# A nanobody against a Lachnospiraceae TRASH domain-containing protein

The site on this TRASH domain-containing protein from Lachnospiraceae posed a problem of mixed chemistry. Its helices presented aromatic and aliphatic side chains interspersed with lysines, so a binder had to cover a greasy surface while accommodating charged and polar groups. All structures and binding changes described here were predicted by computation, not observed.

Target sequence: MKEAHCKHCGKRIYNDEIALNIKIFGKQVGYIRCYDCLSEFLGCKSDKLRKTSLFYKNTGCSIFQVKYTYEGEPNE

Starting nanobody: QVQLQESGGGLVQPGGSLRLSCAASGTSVRYSALGWYRQAPGKERELVASILIDLLINYAESVEGRFTISRDNVKNTLYLQMNSLKPEDTAMYYCRDFRYNSWGQGTQVTVSS

Predicted complex (target, then binder):
Amino acid sequence: MKEAHCKHCGKRIYNDEIALNIKIFGKQVGYIRCYDCLSEFLGCKSDKLRKTSLFYKNTGCSIFQVKYTYEGEPNE
Amino acid sequence: QVQLQESGGGLVQPGGSLRLSCAASGTSVRYSALGWYRQAPGKERELVASILIDLLINYAESVEGRFTISRDNVKNTLYLQMNSLKPEDTAMYYCRDFRYNSWGQGTQVTVSS
Repeated sequence: MKEAHCKHCGKRIYNDEIALNIKIFGKQVGYIRCYDCLSEFLGCKSDKLRKTSLFYKNTGCSIFQVKYTYEGEPNE
Repeated sequence: QVQLQESGGGLVQPGGSLRLSCAASGTSVRYSALGWYRQAPGKERELVASILIDLLINYAESVEGRFTISRDNVKNTLYLQMNSLKPEDTAMYYCRDFRYNSWGQGTQVTVSS
């Protein structure tokens, strides 16, 4: 499985972070940020970002159902 | 090329209201992450309100309960309804498109008696 990293700070990031970047910025986003760097960039608390990702995932938003490999690209 | 044009600022008494508008072109407000910032003289530009997606609407603590961000998809315009204005709300107000990191030129809001 390919690893993904935050473009701003370099930390390992996971599927829900990638999905949230895409939801906010669109499919063509090339600069994927982890929750902490998103929080700083957007001016909202990282806990709120995490809760929002969970809500979309649990309610079936298709963006959050895709398995990503790197930089927001779908695995399938 | 995203273009953002703010309007609706002016001079208002404490306790008054204003609605700011940010007309957008080159992007759709329906699908955009957008926000309002303000900058008072000698201070850093600060986030006032943002609407990133339907569930991510944020306000600065100092304006929560008084300001409301919204958008009109037909007019392709972002709004900031400002109620119960205080002298400390005096600033130049800017709208921002987060995806393209684009800014408008600003509209001045002055709250004084």

Numbering runs sequentially along each chain and follows no antibody scheme. Each candidate was built on the reference, the best design up to that point, and its mutations were carried forward only if it replaced that reference.

## I53L/D54Y/L55Y/R99Y

In the binder's CDR2, I53 lay against target K23, I24 and Y56, L55 met target F55 and Y56, and D54 had no steady partner. In CDR3, R99 packed against target F25 and hydrogen-bonded to its backbone. Carrying I53L/D54Y/L55Y/R99Y, the binder was predicted to be severely impaired in binding relative to the reference. No reliable pose emerged, though three new aromatic rings may have been too much to accommodate.

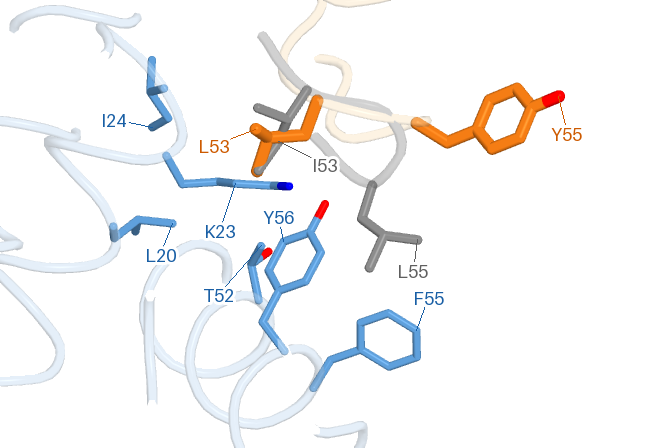
I53L and L55Y near target K23, I24, F55 and Y56, with old side chains in gray, new ones in orange and target residues in blue. The close-ups each come from a single predicted structure, whose polar contacts are dashed; the text goes by what most predictions agree on, which may be fewer bonds.

## L52I/I53P/L55I/R99T

This candidate changed CDR2 residue L52, which rested on target L42, along with the binder's contact residues I53, L55 and R99. The set appeared detrimental to predicted binding. Its placement was uncertain. Proline restricts the backbone and could have distorted CDR2, but any of the four might have contributed.

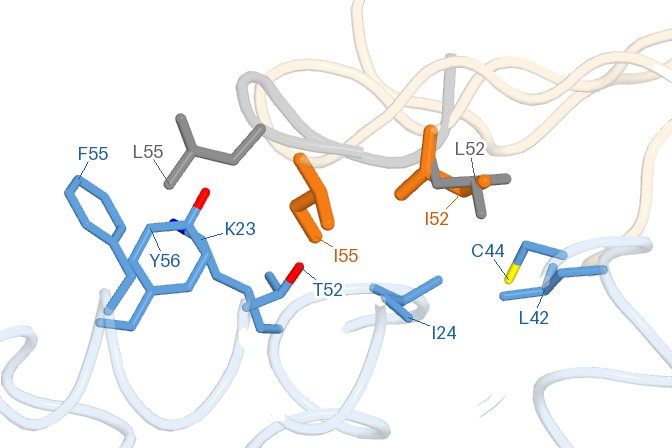
L55I and L52I near target I24, L42, F55 and Y56.

## L55M/L56Q

Binder L55 covered target F55 and Y56, while its neighbor L56 nestled among target K48, L49 and T52. What L55M/L56Q produced was much weaker computed binding. With no dependable pose, one could only infer that a polar amide was a poor substitute for leucine in a largely nonpolar spot.

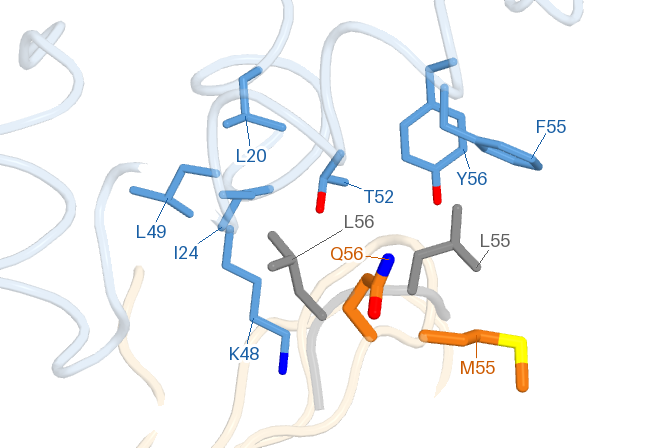
L56Q and L55M, laid onto the earlier design's pose, near target K48, L49, T52, F55 and Y56.

## S50H/F98I

Binder S50 in CDR2 only grazed target L42, whereas F98 in CDR3 sat against target F41 and L42. Predicted affinity following S50H/F98I turned out lower. The complex was poorly defined, leaving crowding by histidine and altered packing at position 98 as possible causes.

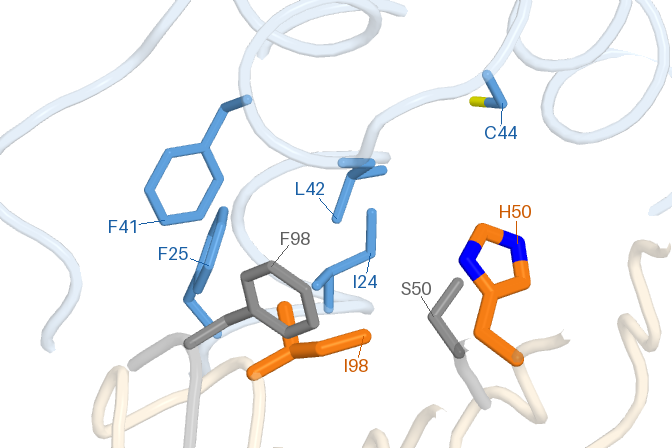
F98I and S50H near target F25, F41 and L42.

## I53V/N58L

Binder I53 touched target K23, I24 and Y56, and N58, also in CDR2, contacted target C44 and hydrogen-bonded to K48. The binder bearing I53V/N58L was predicted to underperform the reference. Its contacts could not be assigned, but leucine cannot make an amide's side-chain hydrogen bond, which may have mattered.

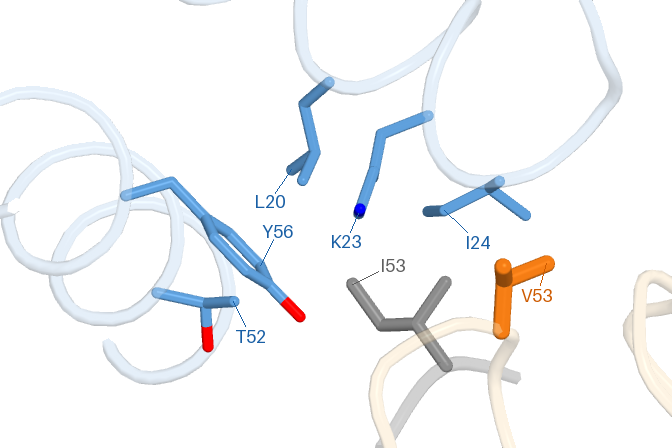
I53V, laid onto the earlier design's pose, near target K23, I24 and Y56.

## A33V/L52Y

Binder A33 in CDR1 brushed target I24, and binder L52 leaned on target L42. Carrying A33V/L52Y, the binder was impaired in modelled binding. It had no trustworthy pose. Both mutations added volume, perhaps more than the space allowed.

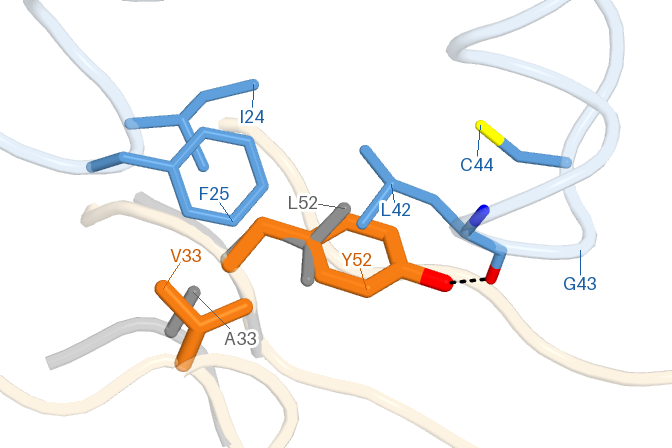
L52Y and A33V near target I24, F25 and L42.

## L55I/F98Y

Binder L55 lay on target F55 and Y56, and binder F98 on target F41 and L42. L55I/F98Y appeared inconsequential for predicted binding, so the reference stayed. I55 kept both aromatic partners and added target T52, while binder L56 traded T52 for target C44. Y98 retained only target L42. These conservative changes seemed to redistribute the packing without improving it.

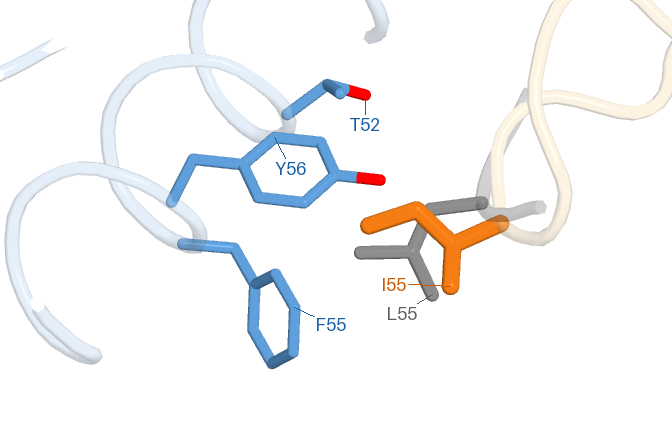
L55I near target T52, F55 and Y56.

## L56T/N58Y/F98V/R99I

In CDR2, L56 and N58 shared target K48; in CDR3, F98 and R99 covered target F41, L42 and F25. What the four mutations produced was far weaker predicted binding. No convincing pose remained, plausibly because packing and hydrogen-bonding side chains were replaced in both loops at once.

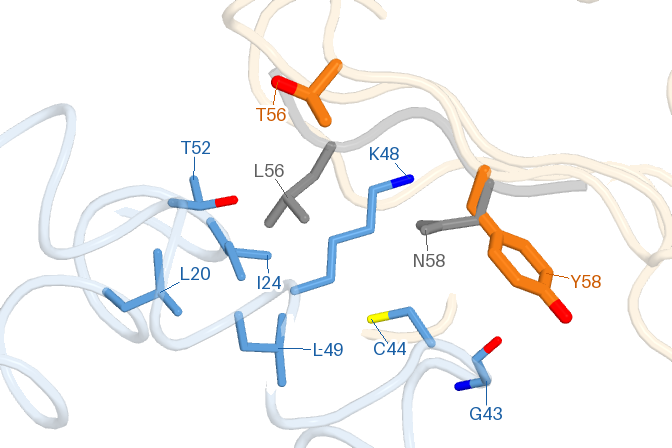
L56T and N58Y, laid onto the earlier design's pose, near target C44, K48, L49 and T52.

## R96A/F98Y

Binder R96 in CDR3 made only glancing contact with target F41, which binder F98 also touched along with target L42. Computed affinity following R96A/F98Y turned out lower, and the pose was uncertain. F98Y had been tolerated alongside L55I, so suspicion fell on losing the arginine, although its slight contact did not explain the drop.

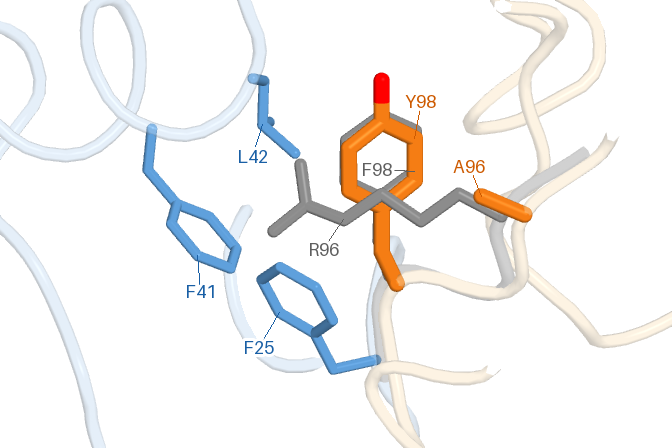
F98Y and R96A near target F25, F41 and L42.

## I53W/N58D

Binder I53 sat among target K23, I24 and Y56, and binder N58 hydrogen-bonded to target K48. The binder bearing I53W/N58D underperformed the reference in prediction. It could not be placed reliably. Aspartate might in principle have paired with the lysine, but tryptophan may have been too large for its position.

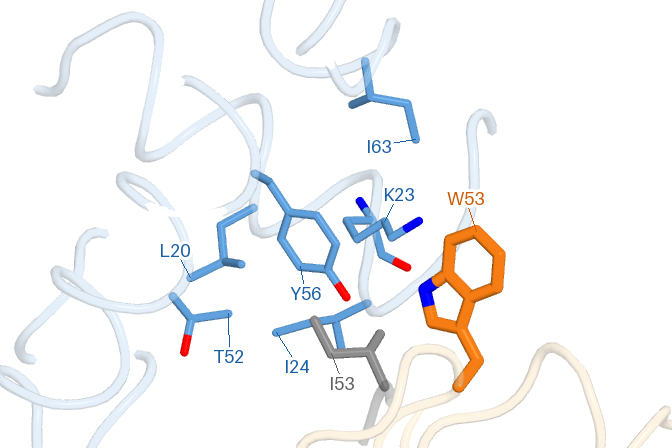
I53W, laid onto the earlier design's pose, near target K23, I24 and Y56.

## I53T/F98Y

Binder I53 offered only hydrocarbon to target K23, I24 and Y56, as F98 did to target F41 and L42. Carrying I53T/F98Y, the binder was improved in predicted binding and became the reference. T53 kept all three neighbors and added a hydrogen bond to target Y56, while Y98 packed against target L42. Threonine, branched like isoleucine but bearing a hydroxyl, seemed the likelier contributor, though it was not tested alone.

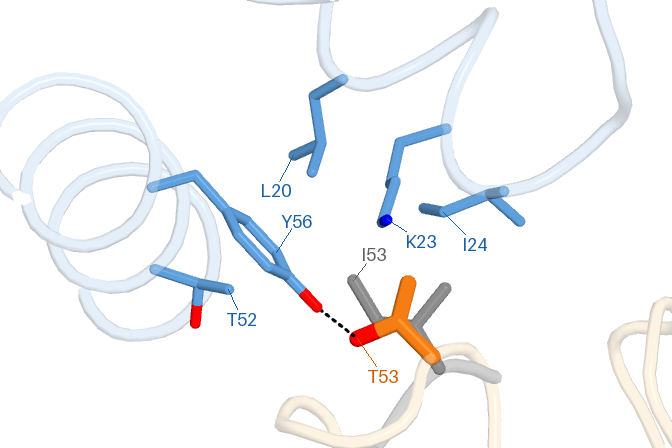
I53T near target K23, I24 and Y56.

## L52W/R96M

Binder L52 now touched target I24 as well as L42, and binder R96 still skimmed target F41. L52W/R96M appeared strongly detrimental to computed binding. No credible pose was found. As with tyrosine earlier, a large ring at position 52 may not have fitted, though the arginine was lost too.

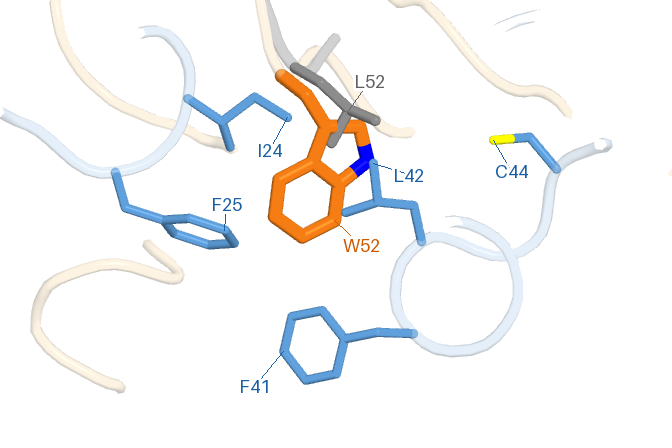
L52W near target I24, F25, F41 and L42.

## D54E/L55I/L56M/N58M

Binder D54 scarcely reached target Y56, while L55, L56 and N58 lined the target from Y56 to C44. What D54E/L55I/L56M/N58M produced was much weaker predicted binding. Yet E54 formed a salt bridge with target K23 and both packed against and hydrogen-bonded to Y56. I55 added target T52, and M56 kept leucine's partners. M58 lost the hydrogen bond to target K48, and binder T53 lost target I24. Those losses, or methionine's flexibility, may have outweighed the gains.

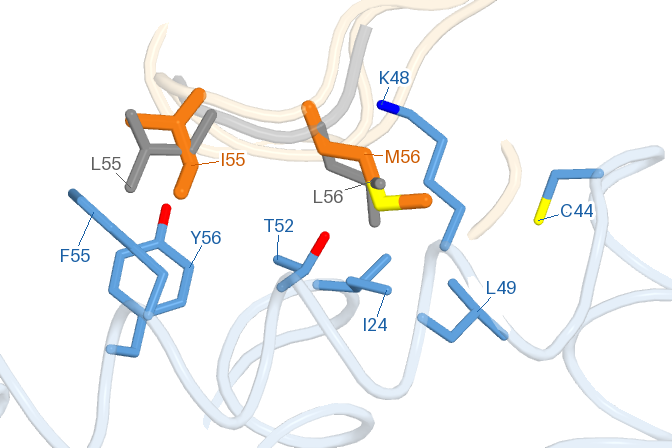
L56M and L55I near target K48, L49, T52, F55 and Y56.

## T53A/R99N

Binder T53 contacted target K23, I24 and Y56, and binder R99 lay along target F25. Modelled affinity following T53A/R99N turned out lower. A53 kept only K23, giving up the hydrogen bond to Y56, and N99 bonded to the F25 backbone without packing against that residue. Binder D54 gained target K23 and Y56, and binder L56 gained I24, but these apparently did not compensate for the two shortened side chains.

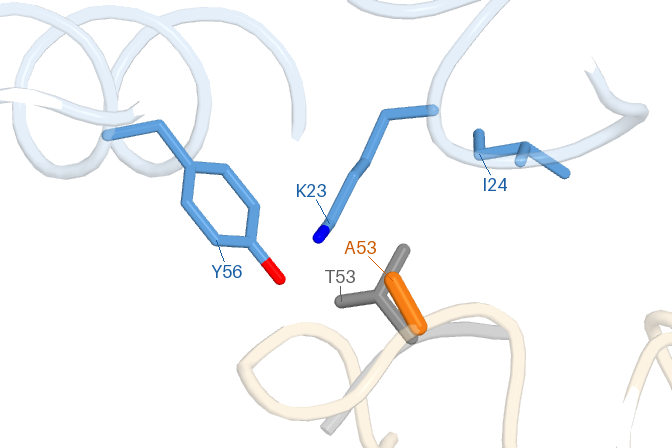
T53A near target K23, I24 and Y56.

## L55W/Y98V

Binder L55 rested on target F55 and Y56, and binder Y98 on target L42. The binder bearing L55W/Y98V was predicted to underperform the reference. W55 kept the same partners, and V98 touched target F25 and L42, so the contacts did not explain the decline. Tryptophan's extra bulk gained no new partner.

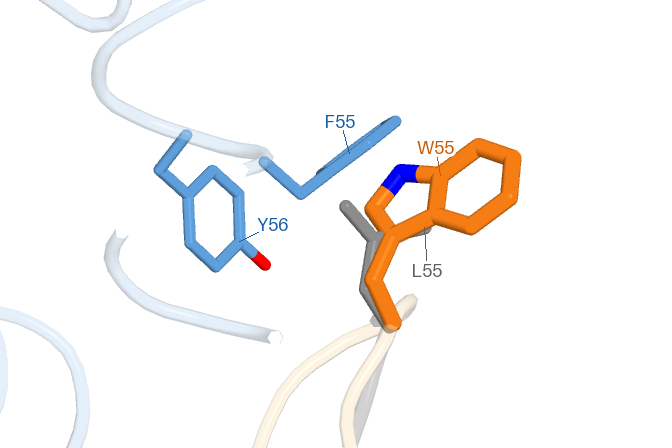
L55W near target F55 and Y56.

## R30K/Y31D/S32A/D54E

Binder R30, Y31 and S32 in CDR1 had no steady contact with the target, and D54 only grazed target Y56. Carrying R30K/Y31D/S32A/D54E, the binder was improved in computed binding and became the reference. The CDR1 positions still made no steady contact, while E54 again formed a salt bridge with target K23 and hydrogen-bonded to and packed against Y56. Glutamate's extra methylene probably supplied the reach, this time with L55, L56 and N58 intact. An indirect CDR1 contribution remained possible.

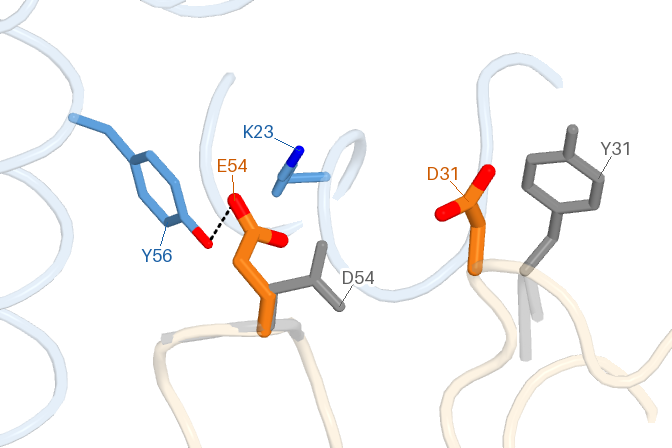
D54E and Y31D, with target K23 and Y56.

## A33V/N58Q/R96I/R99M

Binder A33 now packed against target I24, N58 bonded to target K48, R96 skimmed target F41, and R99 lay on target F25. The four mutations appeared strongly detrimental to predicted binding. V33 added F25, Q58 kept the K48 bond, M99 stayed on F25, and I96 had no steady partner. Binder Y98 lost a contact with F25 but bonded to the target's L42 backbone. These modest shifts did not explain so large a drop; removing two positive charges may have contributed.

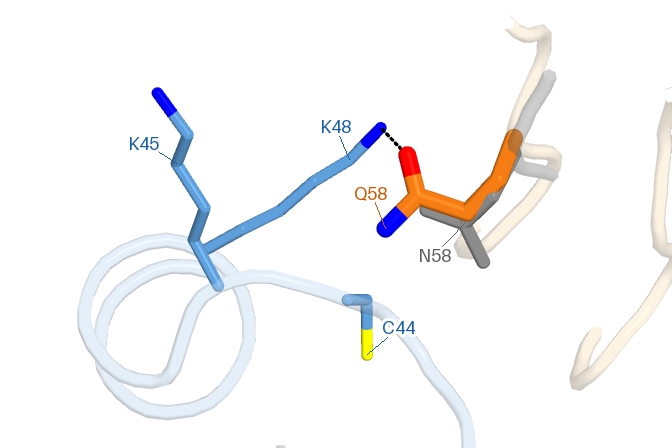
N58Q near target C44, K45 and K48.

## I57W/Y98V

Binder I57 in CDR2 hydrogen-bonded through its backbone to target K48, and binder Y98 lay against target F25 and L42. What I57W/Y98V produced was tighter predicted binding, making it the reference. W57 and V98 kept those contacts, and binder A33 lost target I24. The gains were in the framework: Y37 packed against target L42 and bonded to its backbone, and L47 reached target C44. The smaller valine may have let the framework approach, but Y98V had not succeeded with L55W, so the credit belonged to the pair.

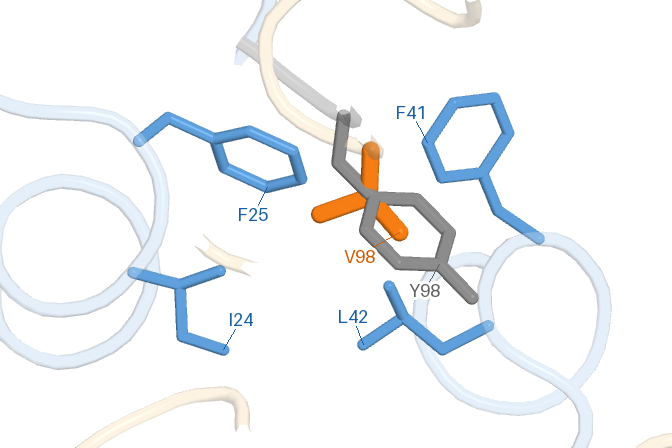
Y98V near target I24, F25, F41 and L42.

## S28I/E54D/W57I/V98F

Binder S28 in CDR1 had no steady partner, E54 engaged target K23 and Y56, W57 bonded through its backbone to target K48, and V98 touched target F25 and L42. Predicted affinity following S28I/E54D/W57I/V98F turned out lower. I28 found no steady partner, I57 kept the backbone bond, and F98 traded F25 for target F41. D54 lost the salt bridge and hydrogen bond, and the recently gained framework contacts disappeared. This fitted the earlier inferences without separating them.

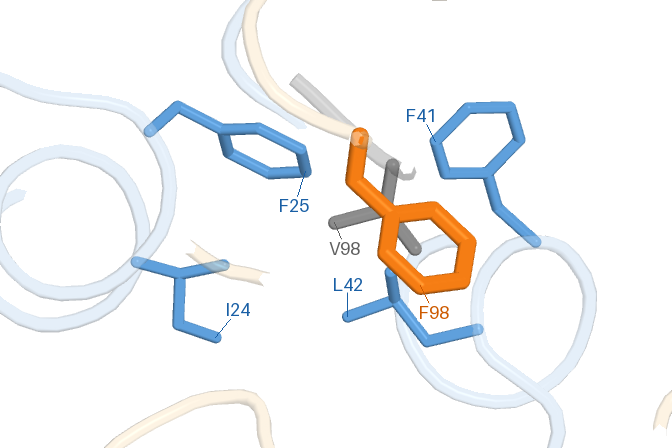
V98F near target I24, F25, F41 and L42.

## The final design and what the site favors

The best design was the one that emerged from I57W/Y98V, differing from the start by R30K/Y31D/S32A/I53T/D54E/I57W/F98V. It was predicted to bind far better than the starting nanobody, with a confidently modelled interface.

Final sequence: QVQLQESGGGLVQPGGSLRLSCAASGTSVKDAALGWYRQAPGKERELVASILTELLWNYAESVEGRFTISRDNVKNTLYLQMNSLKPEDTAMYYCRDVRYNSWGQGTQVTVSS

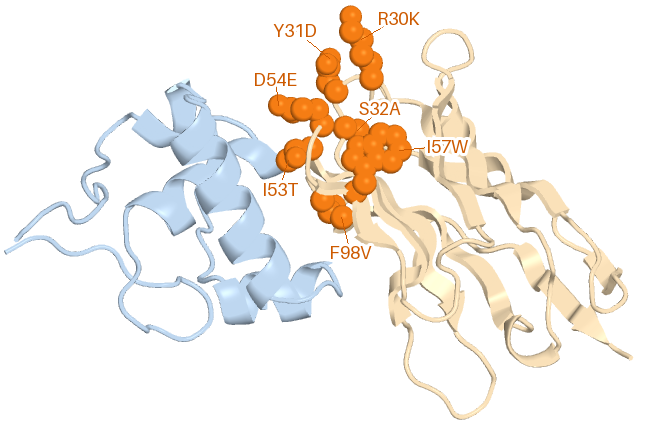
The whole final complex, with the target in pale blue, the binder in pale orange and side chains that differ from the start as orange spheres.

The predictions favored a CDR2 that combined aliphatic packing with well-placed polar groups. Binder leucines 52, 55 and 56 covered target L42, the F55/Y56 pair and the I24/K48/L49/T52 patch, respectively. Beside them, a small hydroxyl-bearing residue at binder position 53 bonded to target Y56, and glutamate at 54 reached both K23 and Y56. Target K48 was held by binder N58 and the backbone of W57, whose ring had no identified partner.

In CDR3, the predictions favored compact valine at 98, when paired with W57, against target F25 and L42, with framework Y37 and L47 covering target L42 to C44. Binder R96 and R99 packed against target F41 and F25 and bonded to the backbones of F41 and I24, respectively.

The changes to avoid were large rings at binder positions 52, 53 and 55, polar replacements for L56, and substitutions of N58, R96 or R99. Every candidate containing one was predicted to bind more weakly, though always alongside other mutations, so these cautions rest on combinations.